# Fitting a minibinder to a universal stress protein

A tryptophan sits on a strand of our target, a universal stress protein from Actinomycetota, with a helix and a long, largely hydrophobic loop nearby. A helical minibinder of 63 residues is modelled against this surface.

Target sequence: MNNHAPQKRQIIVGVDGSPNSEKALDWAVAYAHAGDTVTLVSSWSPVIVPAEMAMSYTFDDTGARTILDTEHKRIAKAAAGRDITINTHFENNDPRNALLGLKSDLIVVGARGHGAVMGLLLGSVADHVSRHAKVPVVIVPAH

Starting binder: QLSFHDLMAMLFNVIKTGKYKKWTKEQKERFVSFMRKEAKKMSPEDRKYFLKRLEEVIEEFKQ

Folding the sequences together gives this model.
């Protein structure tokens, strides 16, 4: 009779630099079991400089990568000594497509990010991902 | 419209790349004015967090 091997889950977390996404990441790492992998997912698309800034300037992905790296360093330190693997994934894409396109066992996102419609409890990423995911989705509340 | 992530990433881009050193005083002032305008559209919690980061950029501009 074969003993069941320990479950090794691939948990992905949407990271956008907001307080709510930081809480989602904290939850995911606290939830993770020995042998799990937690992957921080961030995305970036080129930003068109608003006309009112009256300058020719291109914002490349350096800022978005810095947000991801900062969060990675923070959570890796907090998880030091635990038997979990913490990775990052950066993609030049829409965050919804990035989260849905990765193979995972669990998707974790914050309930609200910037761009949430007034009067709604869920931001566009949480709403879209929860509707289209093929795996369980955890939505971590803002409060 | 630019998302909170877009705006926050723009702030980190400014500090991290140092390319703002080629900006004129007027360009720096326009950048700050734009970011304060966008901050007014944010929730109180997001605004507080965002403005804290914007102050770091303003300090960098004073080099």
């Amino acid at each position: 009779m074969n003993n069941h091997a320990p479950q090794k889950r691939q948990i992905i977390v949407g990271v956008d630099g907001s307080p709510n996404s930081e809480k989602a990441l904290d939850w995911a790492v606290a939830y993770a079991h020995a042998g799990d992998t937690v992957t921080l997912v961030s995305s970036w698309s080129p930003v068109i400089v608003p006309a009112e800034m009256a300058m020719s300037y291109t914002f490349d992905d350096t800022g978005a990568r810095t947000i991801l790296d900062t969060e990675h360093k923070r959570i890796a330190k907090a998880a030091a000594g635990r038997d979990i693997t913490i990775n990052t994934h950066f993609e030049n894409n829409d965050p919804r497509n990035a989260l849905l396109g990765l193979k995972s066992d669990l998707i974790v996102v914050g309930a609200r990010g910037h761009g949430a419609v007034m009067g709604l409890l869920l931001g566009s990423v949480a709403d879209h991902v929860s509707r289209h995911a093929k795996v369980p989705v955890v939505i971590v509340p803002a409060h | 419209q630019l998302s909170f992530h877009d705006l926050m990433a723009m702030l980190f881009n400014v500090i991290k790349t140092g390319k703002y050193k080629k900006w004129t005083k007027e360009q720096k002032e326009r950048f700050v004015s734009f970011m304060r305008k966008e901050a007014k559209k944010m929730s109180p919690e997001d605004r507080k967090y965002f403005l804290k980061r914007l102050e770091e950029v303003i300090e960098e501009f004073k080099q």

All structures and binding outcomes here are computed, and none has been measured. Each trial makes its substitutions in the best design so far.

## Trial 1: K19Y/M42L

In the binder's loops, Lys19 rests against target Tyr57, while Met42 has no steady partner. Is K19Y/M42L predicted to bind better, worse or the same as the starting design?

Far worse. The variant cannot be placed on the target with confidence, so there are no contacts to show which substitution is responsible. Both are dropped.

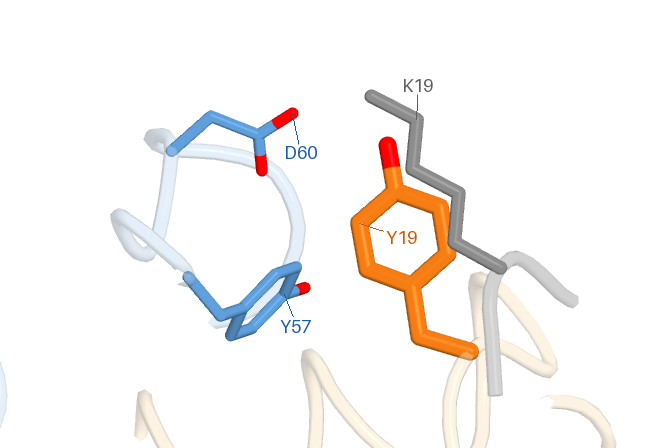
K19Y near target Tyr57 and Asp60, with the old side chain gray, the new one orange and target residues blue. Dashes in these pictures mark polar contacts in a single prediction; only those that persist from model to model count as bonds in the text.

## Trial 2: T17L

Thr17, in the binder's first helix, touches target Thr62. How does T17L bind compared with the best design so far?

It is predicted to bind about as tightly, and threonine stays. Leucine also meets Thr62, while target Phe59 trades binder Phe31 for Val14. The threonine hydroxyl seems dispensable.

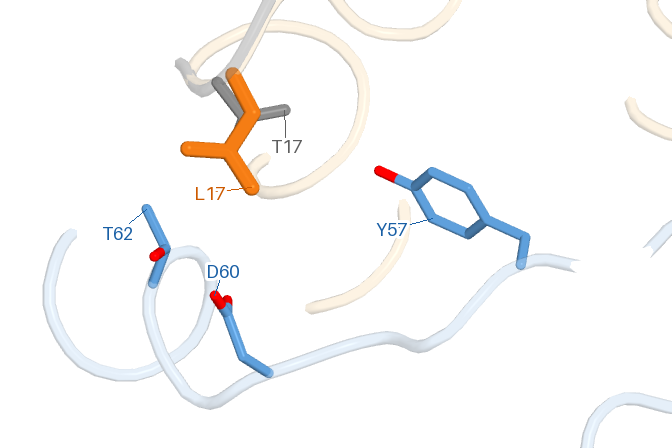
T17L beside target Tyr57, Asp60 and Thr62.

## Trial 3: A9L/F31W

The binder's first-helix Ala9 nestles against target Trp44, Gly63 and Ala64, and its second-helix Phe31 meets target Met53 and Phe59. What is the net effect of A9L/F31W?

A large loss in predicted binding, and the pair is discarded. No reliable arrangement emerges. Both side chains grow, so crowding is plausible at either position.

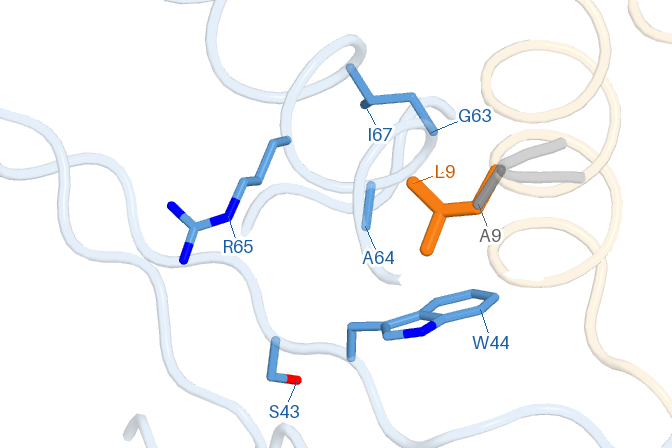
A9L, laid onto the earlier design's pose, among target Trp44, Gly63, Ala64 and Ile67.

## Trial 4: H5F

His5, in the binder's first helix, lies against target Asp16. Does H5F undermine what the design already does well?

No, the prediction improves, and H5F is carried forward. Phenylalanine keeps Asp16 and reaches target Trp44, Ala64 and Ile67, a nonpolar patch that probably suits it better than it suits polar histidine. Binder Asp6 also gains a hydrogen bond to Trp44, while binder Asn13 loses its bond to target Tyr57.

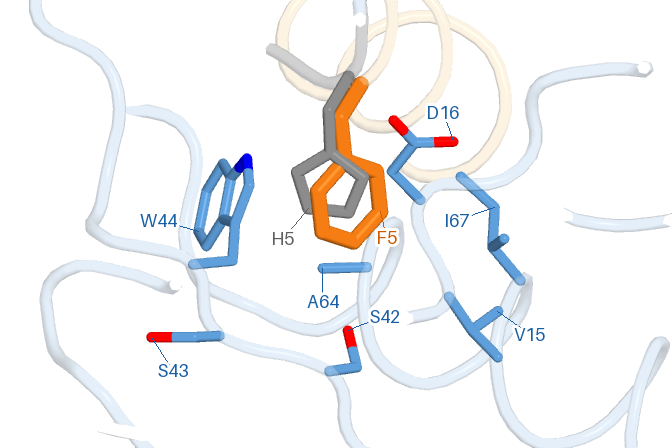
H5F with target Asp16, Trp44, Ala64 and Ile67.

## Trial 5: S43W

Ser43, in a binder loop, only grazes target Arg112. Is binding impaired by S43W?

Yes, predicted binding is impaired, so serine stays. Tryptophan settles against target Arg112, Met118 and Gly119, but binder Trp23 leaves target Phe59, and binder Arg30 leaves target Met53 and Ala54. The bulky ring may tilt the binder away from the long loop.

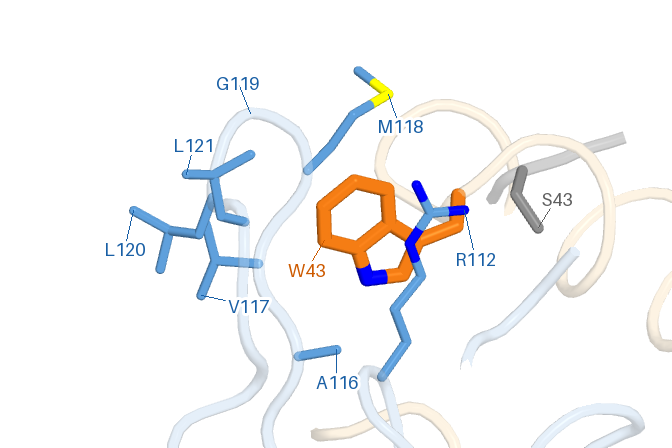
S43W near target Arg112, Met118 and Gly119.

## Trial 6: S3T

Ser3, just before the binder's first helix, makes no lasting contact with the target. Does S3T lose or gain affinity?

It gains predicted affinity and joins H5F. Threonine has no steady partner either, so the contacts do not explain the gain.

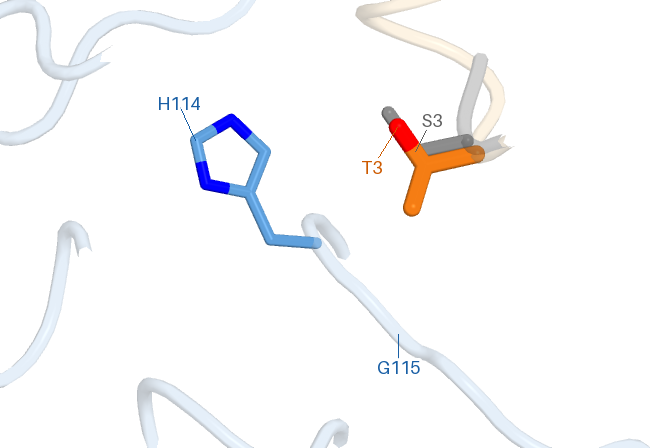
S3T with target His114 and Gly115.

## Trial 7: F4Y/F34N

The binder's first-helix Phe4 touches target Ser18 and Pro19, and its second-helix Phe34 covers target Pro50, Glu52 and Met53. Is F4Y/F34N better, worse or the same for binding?

Worse, by prediction, and neither substitution is kept. Tyr4 meets target Ser18 and His114. Asn34 keeps Met53 and hydrogen-bonds to the Glu52 backbone but gives up Pro50. Nearby packing reshuffles, with binder Phe31 losing target Met53 and Phe59. Removing a ring from the hydrophobic loop may be the cost, though the substitutions are not tested separately.

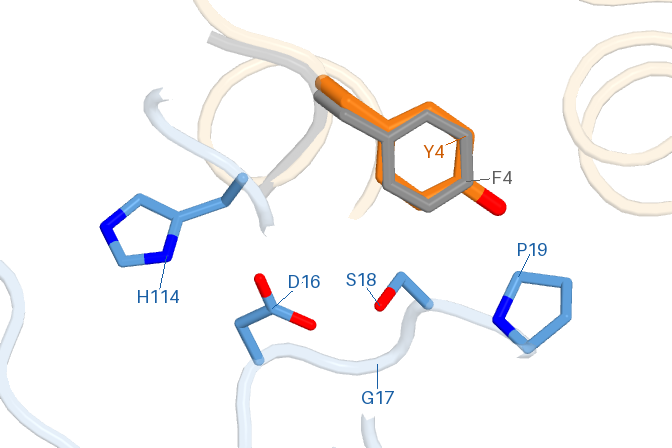
F4Y beside target Ser18, Pro19 and His114.

## Trial 8: L2I/F5V

Leu2, near the binder's N-terminus, leans on target Val47 and Pro50, while binder Phe5 contacts target Asp16, Trp44, Ala64, Ile67 and His114. How does L2I/F5V compare with the best design so far?

It is predicted to bind far more weakly and is set aside. Its placement is uncertain. Valine is probably too short for the patch that phenylalanine covers, and it favors helices less, but L2I may contribute too.

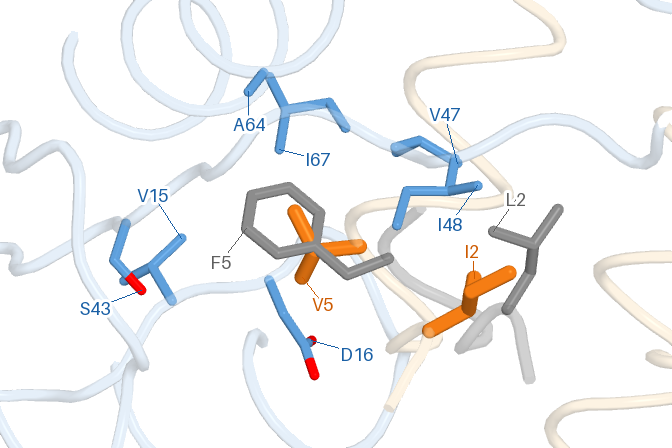
L2I/F5V among target Asp16, Val47, Ala64 and Ile67.

## Trial 9: A9E/K16E

Along the binder's first helix, Ala9 sits against target Trp44 and Ala64, and Lys16 against target Thr62. What net effect does A9E/K16E have?

A large net loss in computed binding, so neither is retained. The model finds no dependable fit. A longer, charged side chain would plausibly be hard to bury in alanine's place, but this pair alone cannot assign blame.

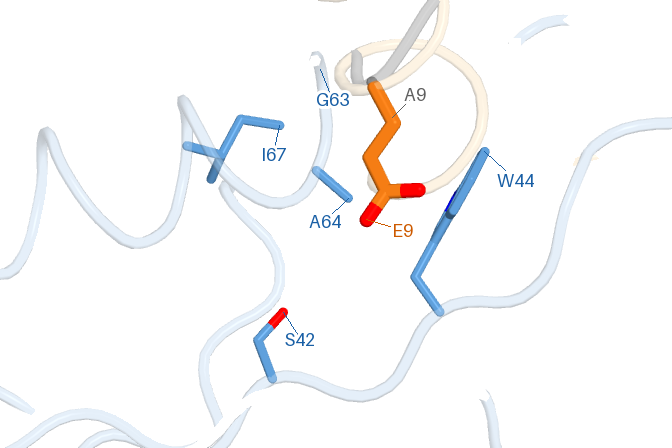
A9E, laid onto the earlier design's pose, near target Trp44, Gly63 and Ala64.

## Trial 10: M8Y/S43D

Met8, in the binder's first helix, just brushes target Gly17 and Ile67, and binder Ser43 now has no steady contact. Does M8Y/S43D undermine the existing interface?

No, it builds on it in the prediction, and both substitutions are carried forward. Tyr8 packs against Gly17 and Ile67, while Asp43 skims target Gly113 and His114. Other contacts shift: binder Met10 gains target Val47, for example, and binder Asp6 loses its hydrogen bond to target Trp44. The tyrosine ring may fill a gap, though either substitution could supply the gain.

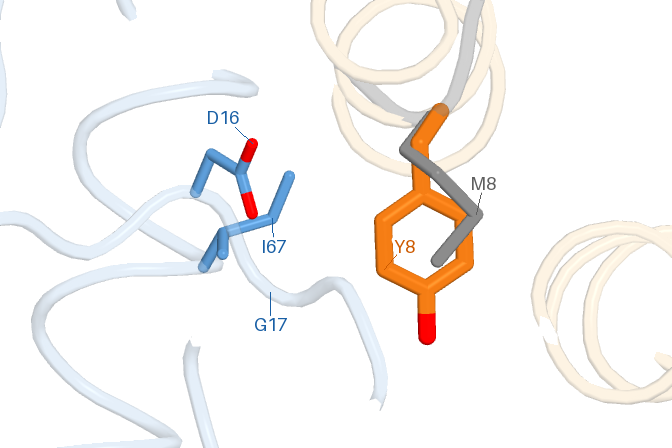
M8Y with target Asp16, Gly17 and Ile67.

## Trial 11: K16E

Binder Lys16 still rests on target Thr62. Is binding impaired by K16E alone?

Yes, modelled binding is impaired, and lysine stays. Glutamate touches target Thr66 instead, and binder Ala9 loses target Gly63. A negative charge may be unwelcome near the acidic stretch around target Asp60. The milder loss than in trial 9 suggests that A9E adds harm there, although the parent designs differ.

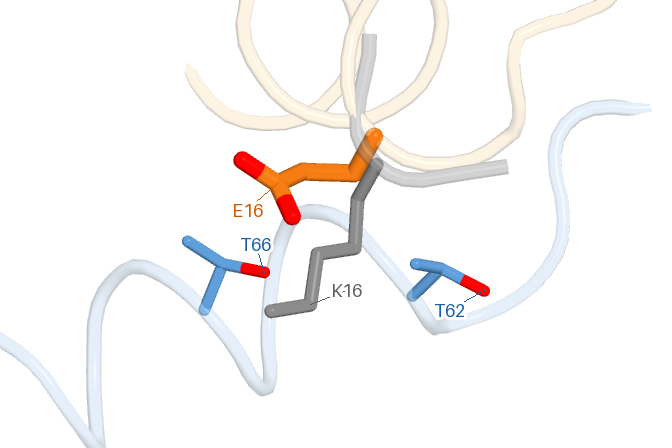
K16E beside target Thr62 and Thr66.

## Trial 12: F12Y

Phe12, in the binder's first helix, lies across Gly63, Thr66 and Ile67 of the target helix. Does F12Y gain or lose affinity?

Neither, as far as the prediction can tell, so phenylalanine remains. Tyrosine keeps the same partners, suggesting that the ring does the work and the hydroxyl adds little.

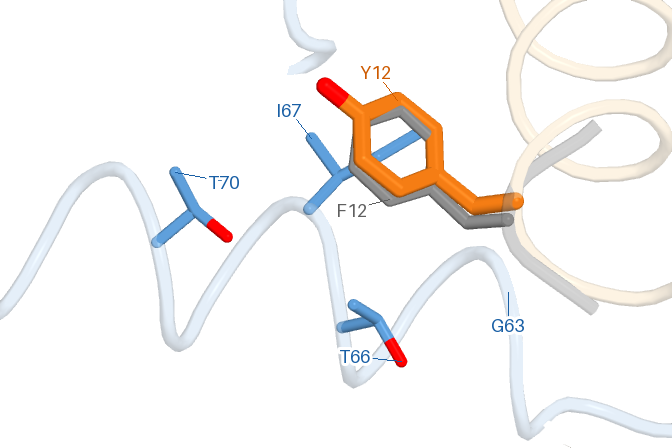
F12Y with target Gly63, Thr66, Ile67 and Thr70.

## Trial 13: F31V

Binder Phe31 contacts Met53 in the target's long loop. Is F31V better, worse or the same as the best design so far?

Far worse in predicted binding, and it is rejected. No trustworthy placement is found. Valine may leave a hollow beside Met53 or unsettle the packing of the binder's own helices.

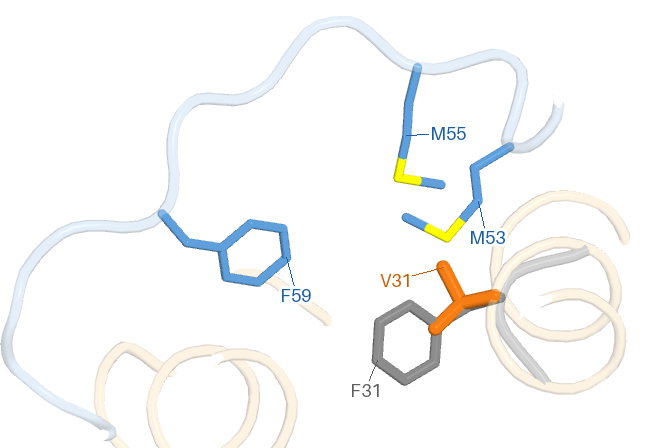
F31V, laid onto the earlier design's pose, near target Met53, Met55 and Phe59.

## Trial 14: L2Y/D6Q

Binder Leu2 touches target Val47 and Pro50, and Asp6, in the binder's first helix, also meets Val47. How tightly does L2Y/D6Q bind by comparison?

It is expected to bind more weakly, so both are dropped. The packing partners persist, and Tyr2 even adds a hydrogen bond to the backbone of target Ile48. These contacts leave the loss unexplained.

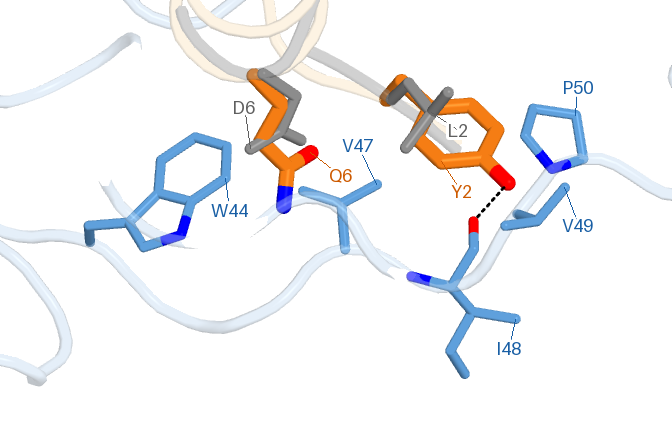
L2Y/D6Q among target Trp44, Val47, Ile48 and Pro50.

## Trial 15: R30K

Arg30, in the binder's second helix, lies against target Ala54. What is the net effect of R30K?

Essentially none on predicted binding, and arginine stays. Lysine also reaches Ala54, so either long, positive side chain appears to serve.

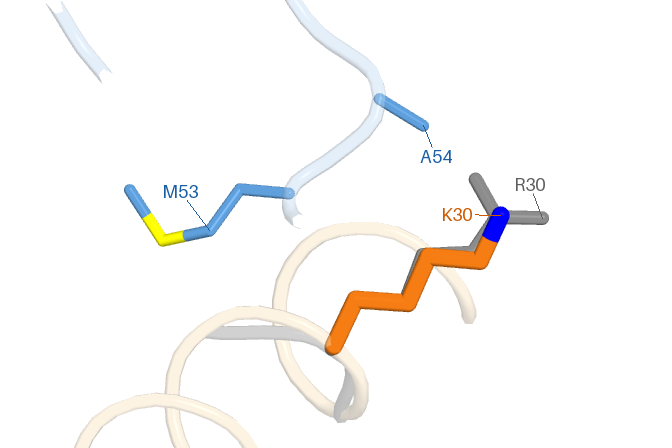
R30K beside target Met53 and Ala54.

## Trial 16: D6W

Binder Asp6 sits next to target Val47. Does D6W undermine the best design so far?

Yes, predicted binding falls sharply, and aspartate is retained. Tryptophan contacts target Trp44 as well as Val47, but binder Met10 loses Val47 and binder Tyr49 no longer packs against target Glu22. The large ring may act as a wedge.

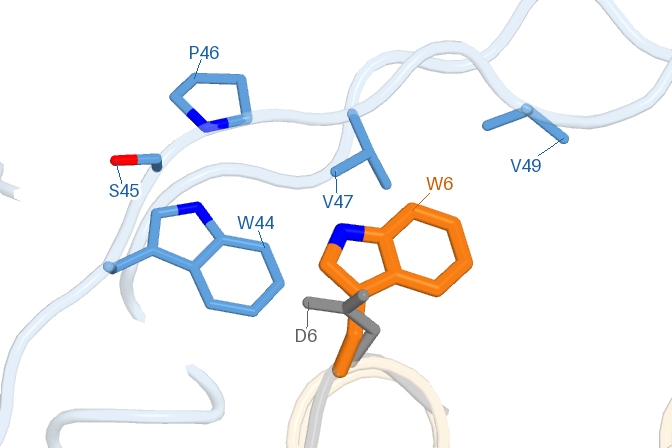
D6W with target Trp44, Pro46 and Val47.

## What this target wants

The overall best design comes from trial 10. It carries S3T/H5F/M8Y/S43D and is predicted to bind far better than the start, with a confidently modelled interface.

Final binder: QLTFFDLYAMLFNVIKTGKYKKWTKEQKERFVSFMRKEAKKMDPEDRKYFLKRLEEVIEEFKQ

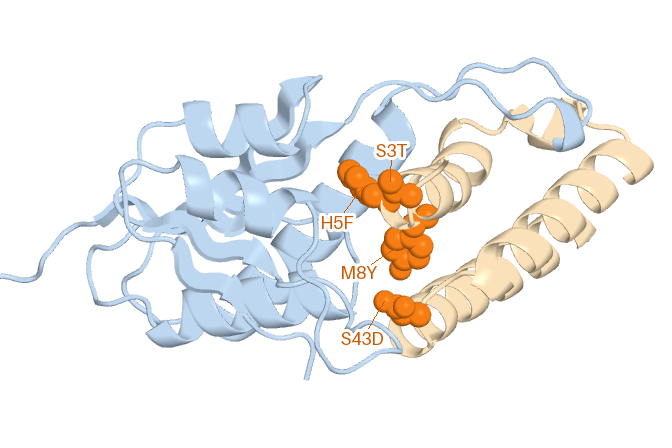
The final complex, with the target pale blue, the binder pale orange and side chains that differ from the start as orange spheres.

The predictions favor a first helix that lays aromatic rings around target Ile67: Phe5 reaching target Trp44, phenylalanine or tyrosine at position 12, and Tyr8, whose gain is shared with Asp43. Between these rings they favor keeping Ala9 small, though its replacements are tested only in pairs. Further along, binder Asn13 hydrogen-bonds to target Asp60, and lysine is preferred to glutamate at position 16.

Against the target's long loop, the predictions favor hydrophobic side chains: binder Phe31 most clearly, with Leu2 and Phe34 supported by paired trials. Binder Lys37 adds a salt bridge to target Glu52. Binder position 17 tolerates leucine and position 30 lysine, while threonine at position 3 helps for no evident reason.

The predictions argue against shrinking Phe31 to valine and against tryptophan at binder positions 6 or 43, where new local contacts come with losses elsewhere in the interface.